# Changing a minibinder against the fatty acid metabolism regulator protein

The target is the fatty acid metabolism regulator protein from Actinomycetes.

Target sequence: MRSESGSIGRSGTFTEAARRAQIMDAAIATVNDVGYHRASLAQIAARAGIAKSIISYHFEGKEQLLLYVIDEVFTGVEEATRAAVAAAVAAADDPAARLAAFARGYLTFVRDHREEMIAAVEIAVSHRDGDGVPLYLAESDEENALLEGMVADGIAAGQFRQVDLTVARTTVIHALDGALTRSQIDAGVDLDAYGDQLIPMLLAALGYRPDG

Starting minibinder: ETKAERRKRFLERFKKEKEEAKKDLEEIEEEIEELADSGDIEEMAELMAEYYLVKRYIRNLKKLMKSLQQ

The two are predicted to dock like this:
Amino acid sequence: MRSESGSIGRSGTFTEAARRAQIMDAAIATVNDVGYHRASLAQIAARAGIAKSIISYHFEGKEQLLLYVIDEVFTGVEEATRAAVAAAVAAADDPAARLAAFARGYLTFVRDHREEMIAAVEIAVSHRDGDGVPLYLAESDEENALLEGMVADGIAAGQFRQVDLTVARTTVIHALDGALTRSQIDAGVDLDAYGDQLIPMLLAALGYRPDG
Amino acid sequence: ETKAERRKRFLERFKKEKEEAKKDLEEIEEEIEELADSGDIEEMAELMAEYYLVKRYIRNLKKLMKSLQQ
């Protein structure tokens, strides 16, 4: 049984979290409807059914709100892929299985969060920082290290052929991004079945042989 | 209100929200410890969901603050 003071204190935190989630959901829908450049705080507020001043209370401006959306969505991808890899490590600790789990976790996230992923990608390709650099060109050393590490481990274990790690990572990520694009073309696509075809193809491209 | 004044106002607000959320997280951690001896699975699941929500909220506040310092 929880204490009343804990519930009271957390009530304020939960209220703020729920409001930002509501604003984020409306921002995602608005970006997907009109694109990054035409999305405005007024349109987002109208879609959320709230006053624009409520958005301006929570976010310094449109740029901060849309970067918040990106951060939330890509954190979700990272959490899903790391959880899938961790489960594979617990089962067999096999580099090829880890890479397959990574790819499956990614596809599962796309299946379950398609609209969020579409909006996040639109923002990432459209956003420019103060130096004019698009956000999608910014790389995360941590994310790159996870994927490249799995490929490197597979090479060391003799499961994969010698390949440039950057090229391998880029190939895997772009193939997975293709699934998102496919889901935009065909909303009825079965991404689980898609992954059943794609994942063995990716492993084979790295030289992996499932029978040895 | 200048851009610098708006940025400072938001940074101060986010810092306050983060401090409040950290207190909430400590309370949830204490409740989890107490409940672990009782073994109530449903109540534990609710506390873990609250724990995750508050941790994510704090992480998001840190990101919002970082975006204003660049």

Every structure and binding effect here is computed, not measured.

## Step 1: p.Arg13Tyr, p.Glu27Tyr and p.Tyr57Trp

Q: Does this binder variant retain less affinity than the starting design?

A: Yes, far less is predicted, so the start remains the incumbent, the design to beat. Originally, binder Arg13 rests on target Tyr57, binder Tyr57 hydrogen-bonds to target Arg20, and binder Glu27 only grazes the surface. The variant cannot be placed reliably, and no single change can be blamed.

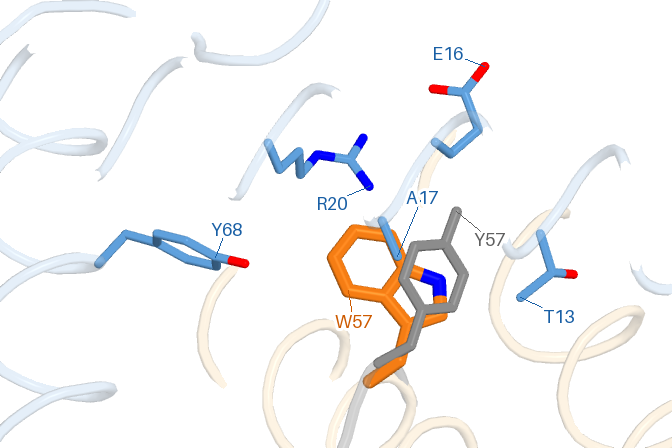
p.Tyr57Trp overlaid on the earlier pose, with the old side chain gray, the new orange, and target residues, including Thr13 and Arg20, blue. In every panel, a dashed line is a polar contact in that particular model; some don't hold up in repeat predictions, and the text doesn't count them.

## Step 2: p.Tyr52Pro

Q: Assume p.Tyr52Pro is introduced. Is binding predicted to drop?

A: Yes, it is, and the incumbent stays. Neither residue holds a steady target contact, but proline probably distorts the binder's second helix, which carries much of the interface.

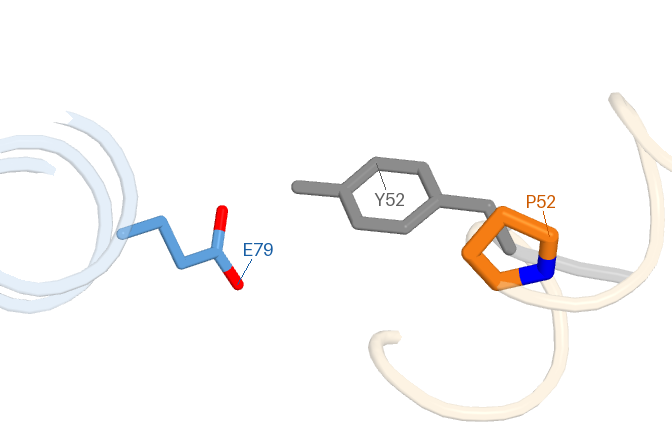
p.Tyr52Pro with target Glu79.

## Step 3: p.Leu53Met

Q: What would you expect p.Leu53Met to do to binding, if anything?

A: Probably nothing: the prediction is about level, and leucine stays. Both side chains lean from the second helix onto target Phe14, so either hydrophobic residue seems to serve.

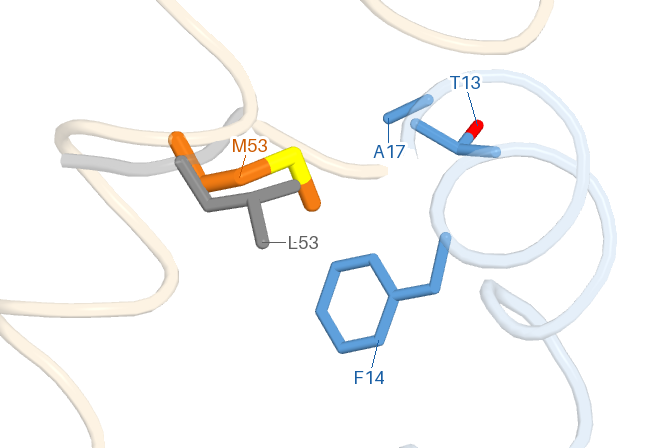
p.Leu53Met with target Thr13, Phe14 and Ala17.

## Step 4: p.Phe14Trp, p.Glu31Leu and p.Arg56Val

Q: Consider these changes together. Do they raise, lower or preserve binding?

A: They lower predicted binding sharply and are dropped. In the incumbent, binder Glu31 forms a salt bridge with target Arg10, and binder Arg56 pairs with target Glu72 and Glu79. Hydrophobic replacements cannot do that, though the variant has no dependable modelled placement and the cause stays open.

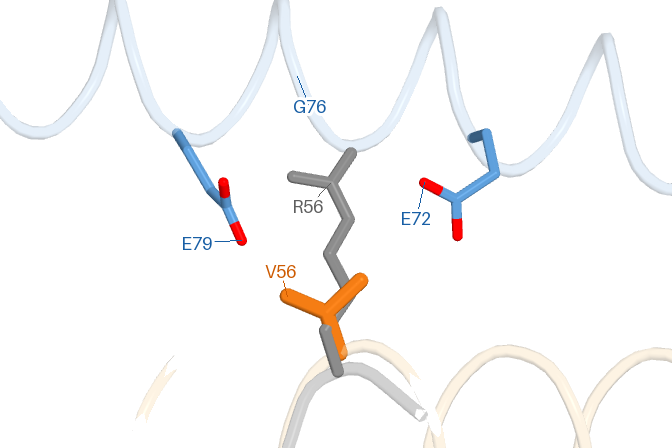
p.Arg56Val overlaid on the earlier pose, with target Glu72, Gly76 and Glu79.

## Step 5: p.Glu17Phe, p.Glu31Ser and p.Tyr52Pro

Q: Does this variant retain less affinity than the incumbent?

A: Yes, much less is predicted, and it is set aside. How it would dock is unclear. It removes the binder glutamates that pair with target Arg20 and Arg10, and includes the proline that was unfavorable alone, so all three changes may contribute.

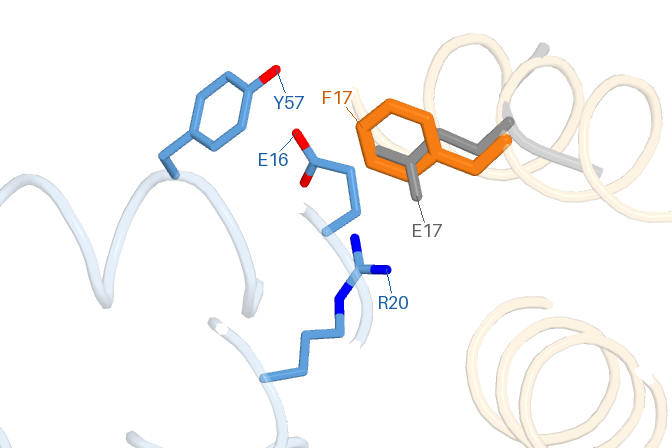
p.Glu17Phe overlaid on the earlier pose, with target Glu16, Arg20 and Tyr57.

## Step 6: p.Val54Ala

Q: Suppose p.Val54Ala is made. Is binding predicted to drop?

A: Yes, so valine stays. It sits on the second helix against target Thr13 and Phe14, which alanine seems too short to reach. The hydrogen bond from binder Tyr57 to target Arg20 also disappears.

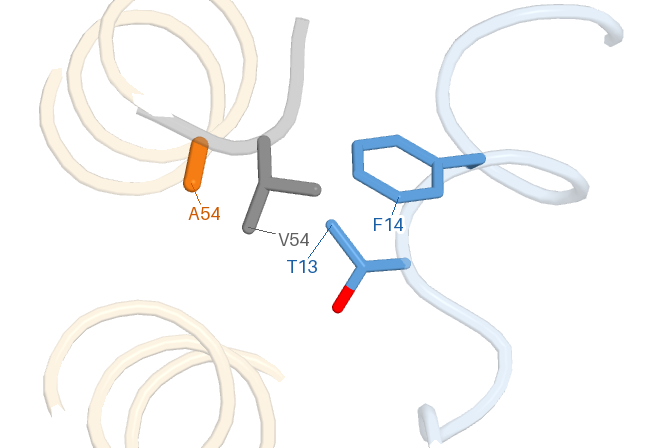
p.Val54Ala with target Thr13 and Phe14.

## Step 7: p.Tyr57Ile

Q: What should we expect p.Tyr57Ile to do to binding strength?

A: Strengthen it, by the prediction, and this becomes the incumbent. Isoleucine keeps tyrosine's contacts with target Thr13 and Ala17, gives up Glu16 and Arg20, and adds Phe14. A compact hydrophobic side chain apparently fits this patch better. Contacts shift elsewhere too: binder Lys63 gains a hydrogen bond to target Thr75, while binder Arg56 loses one to the backbone of target Glu72.

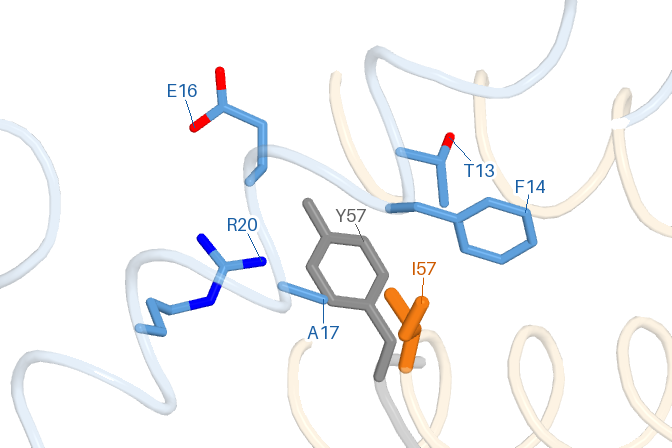
p.Tyr57Ile with target Thr13, Phe14, Ala17 and Arg20.

## Step 8: p.Leu35Ala

Q: Consider p.Leu35Ala. Does it raise, lower or preserve binding?

A: It roughly preserves predicted binding and is not kept. Neither side chain engages the target steadily from this first-helix position. Binder Arg59 loses a salt bridge to target Glu72, at no evident cost.

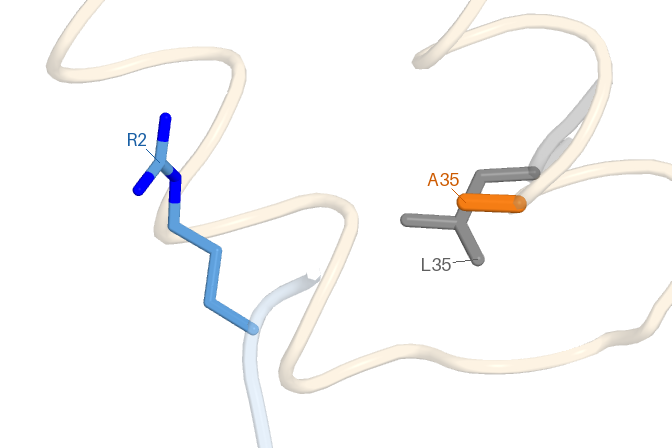
p.Leu35Ala with target Arg2.

## Step 9: p.Lys63Phe

Q: Does the p.Lys63Phe variant retain less affinity than the incumbent?

A: No, it is predicted to hold more, and the change joins p.Tyr57Ile. Lysine, late in the second helix, touches target Asp71 and hydrogen-bonds to Thr75. Phenylalanine lies against target Leu67, Tyr68 and Asp71, plausibly burying more hydrophobic surface. Nearby, binder Arg59 trades target Glu72 and Glu79 for Asp71 and Thr75.

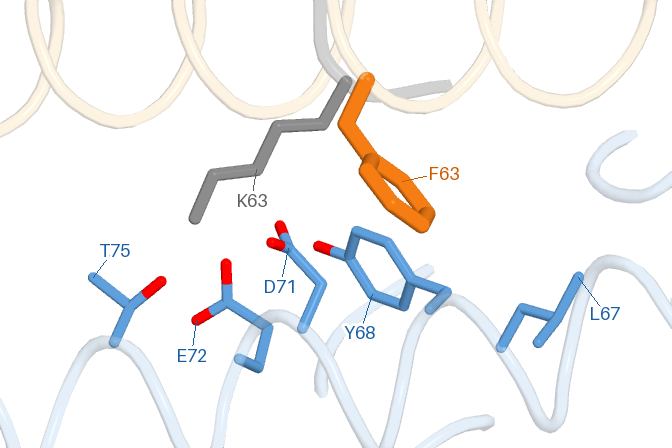
p.Lys63Phe with target Leu67, Tyr68, Asp71 and Thr75.

## Step 10: p.Leu64Met

Q: Assume p.Leu64Met is introduced. Is binding predicted to drop?

A: Yes, and the incumbent stands. Binder Leu64 nestles among target Phe59, Gln64 and Tyr68. Methionine keeps those partners and even reaches target Arg20, so the contacts do not explain the loss.

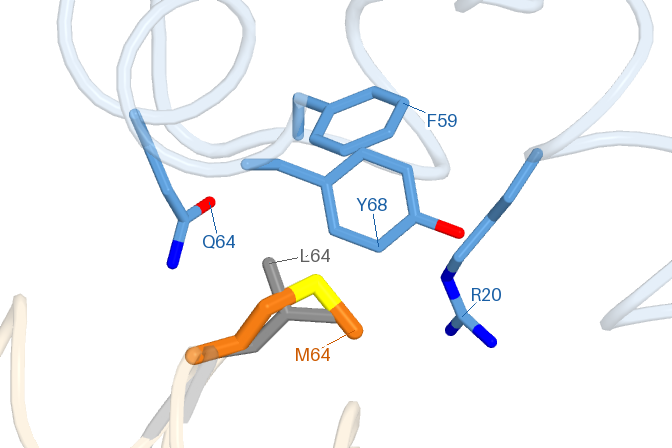
p.Leu64Met with target Arg20, Phe59, Gln64 and Tyr68.

## Step 11: p.Phe14Lys, p.Glu20Gln and p.Leu64Glu

Q: What would you expect this trio to do to binding?

A: Weaken it greatly, the prediction says, so none is kept. Binder Lys14 hydrogen-bonds to the backbone of target His58 but brings positive charge near target Arg20. Binder Glu64 loses leucine's contacts with target Phe59 and Gln64, while binder Gln20 stays peripheral. Repulsion and lost packing could both matter.

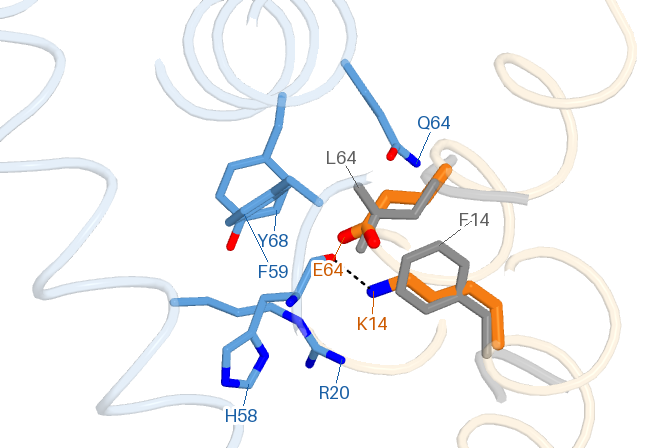
p.Leu64Glu and p.Phe14Lys with target Arg20, His58, Phe59, Gln64 and Tyr68.

## Step 12: p.Ile57Arg

Q: Consider p.Ile57Arg. Does it raise, lower or preserve binding?

A: It lowers computed binding steeply, so isoleucine stays. Arginine still meets target Phe14 and Ala17 but loses Thr13, and several other contacts rearrange. A long, charged side chain probably suits this largely nonpolar patch poorly.

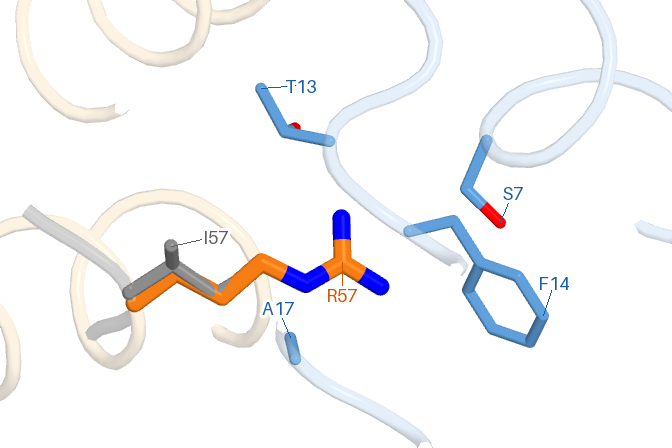
p.Ile57Arg with target Ser7, Thr13, Phe14 and Ala17.

## Step 13: p.Leu64Gln

Q: Does the p.Leu64Gln variant retain less affinity than the incumbent?

A: Yes, far less in the model, and it is discarded. Glutamine keeps the backbone hydrogen bond to target Gln64 and still touches Tyr68, but lacks leucine's packing against target Phe59 and Gln64. Neighboring binder residues Phe63 and Ser67 lose contacts too, suggesting that leucine seats this end of the helix.

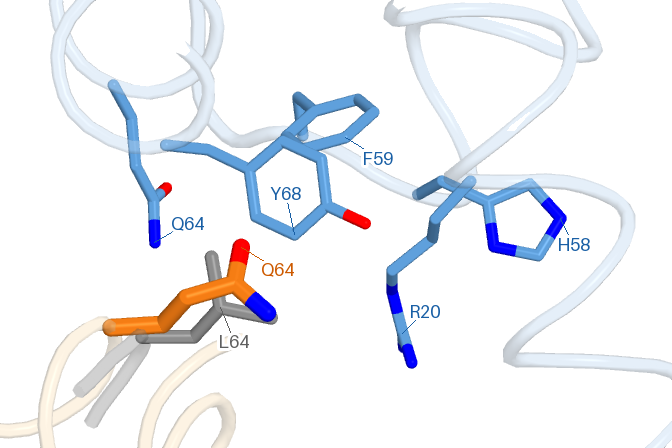
p.Leu64Gln with target Phe59, Gln64 and Tyr68.

## Step 14: p.Phe63Asp

Q: Suppose p.Phe63Asp is made. Is binding predicted to drop?

A: Yes, so phenylalanine stays. Aspartate gives up the ring's contacts with target Leu67 and Tyr68 and puts negative charge beside target Asp71, which likely repels it. The salt bridge from binder Arg59 to target Asp71 also goes.

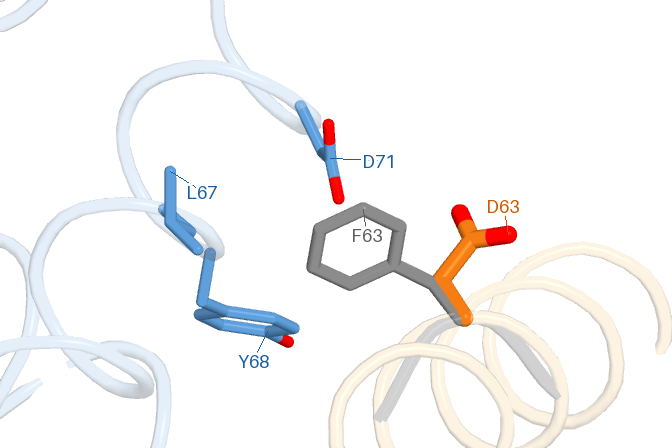
p.Phe63Asp with target Leu67, Tyr68 and Asp71.

## Step 15: p.Arg13Lys, p.Phe14Tyr and p.Glu20Gln

Q: What would you expect these first-helix changes to do, if anything?

A: They are predicted to strengthen binding, and all three enter the incumbent. Binder Lys13 stays against target Tyr57 and adds a salt bridge to target Glu16. Binder Tyr14 keeps the ring contact with target Gln64 and adds hydrogen bonds to it and to the backbone of target His58. Binder Gln20 only skims target Thr13. The new polar contacts may explain the gain, but no change is tested alone.

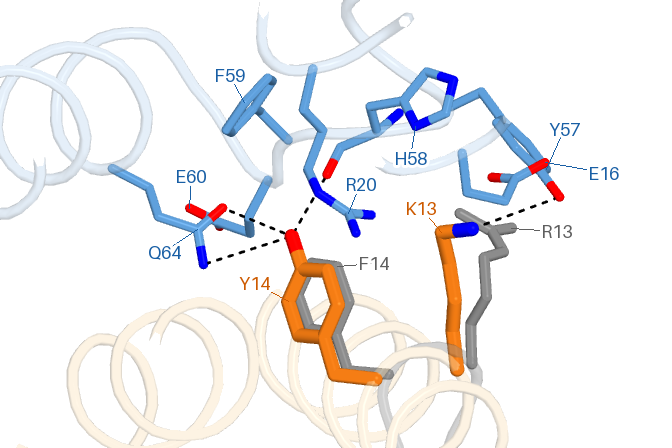
p.Phe14Tyr and p.Arg13Lys with target Glu16, Tyr57, His58 and Gln64.

## Step 16: p.Glu43Ala

Q: Consider p.Glu43Ala. Does it raise, lower or preserve binding?

A: It about preserves modelled binding, leaving the incumbent in place. Binder Glu43, early in the second helix, rests against target Arg2. Alanine loses that contact, which seems to matter little.

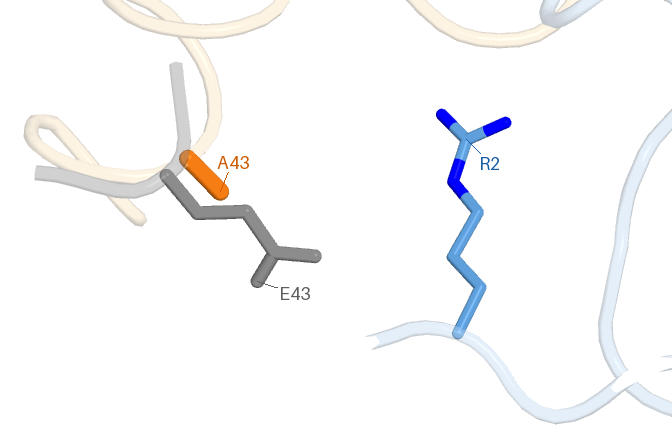
p.Glu43Ala with target Arg2.

## Step 17: p.Glu29Met

Q: Does the p.Glu29Met variant retain less affinity than the incumbent?

A: No, about the same is predicted, and glutamate stays. Neither residue makes lasting contact with the target from this first-helix position.

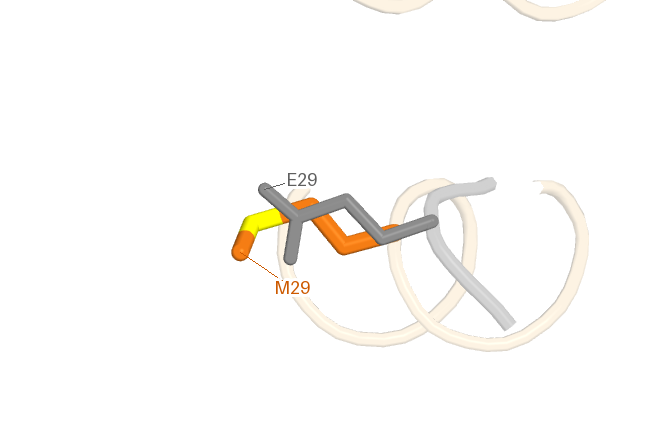
p.Glu29Met, with no target residue near enough to draw.

## The resulting design

The best design overall comes from step 15 and carries p.Arg13Lys, p.Phe14Tyr, p.Glu20Gln, p.Tyr57Ile and p.Lys63Phe. It is predicted to bind far better than the start, with a confidently modelled interface.

Final sequence: ETKAERRKRFLEKYKKEKEQAKKDLEEIEEEIEELADSGDIEEMAELMAEYYLVKRIIRNLKFLMKSLQQ

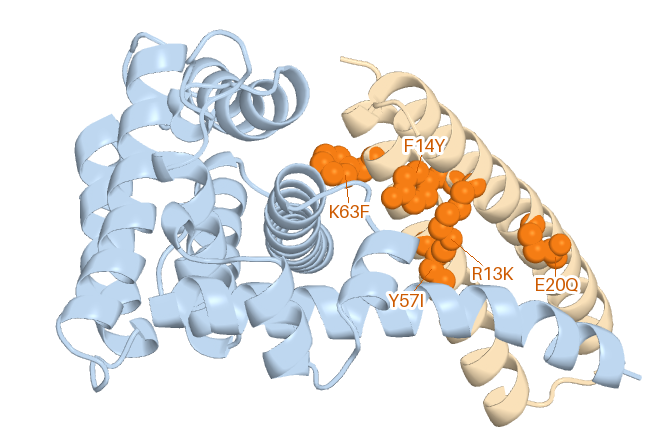
The whole final complex, with the target pale blue, the binder pale orange, and side chains that differ from the start as orange spheres.

## What this target wants from a binder

The predictions favor hydrophobic side chains on two patches. Around target Thr13, Phe14 and Ala17, they favor binder Ile57 over tyrosine or arginine, Val54 over alanine, and either leucine or methionine at 53. Around target Phe59, Gln64, Leu67 and Tyr68, they favor binder Phe63 and Leu64, where even methionine falls short of leucine.

Polar contacts frame these patches. Binder Lys13 and Tyr14 are favored as part of a group of changes. Binder Glu31 and Glu50 pair with target Arg10, binder Glu17 with target Arg20, and binder Arg56 with target Glu72 and Glu79, though none of these pairs is tested separately. Binder positions 29, 35 and 43 tolerate the changes tried.

The predictions argue against proline at binder position 52, a smaller residue at 54, a long positive side chain at 57, negative charge at 63, and polar replacements for Leu64.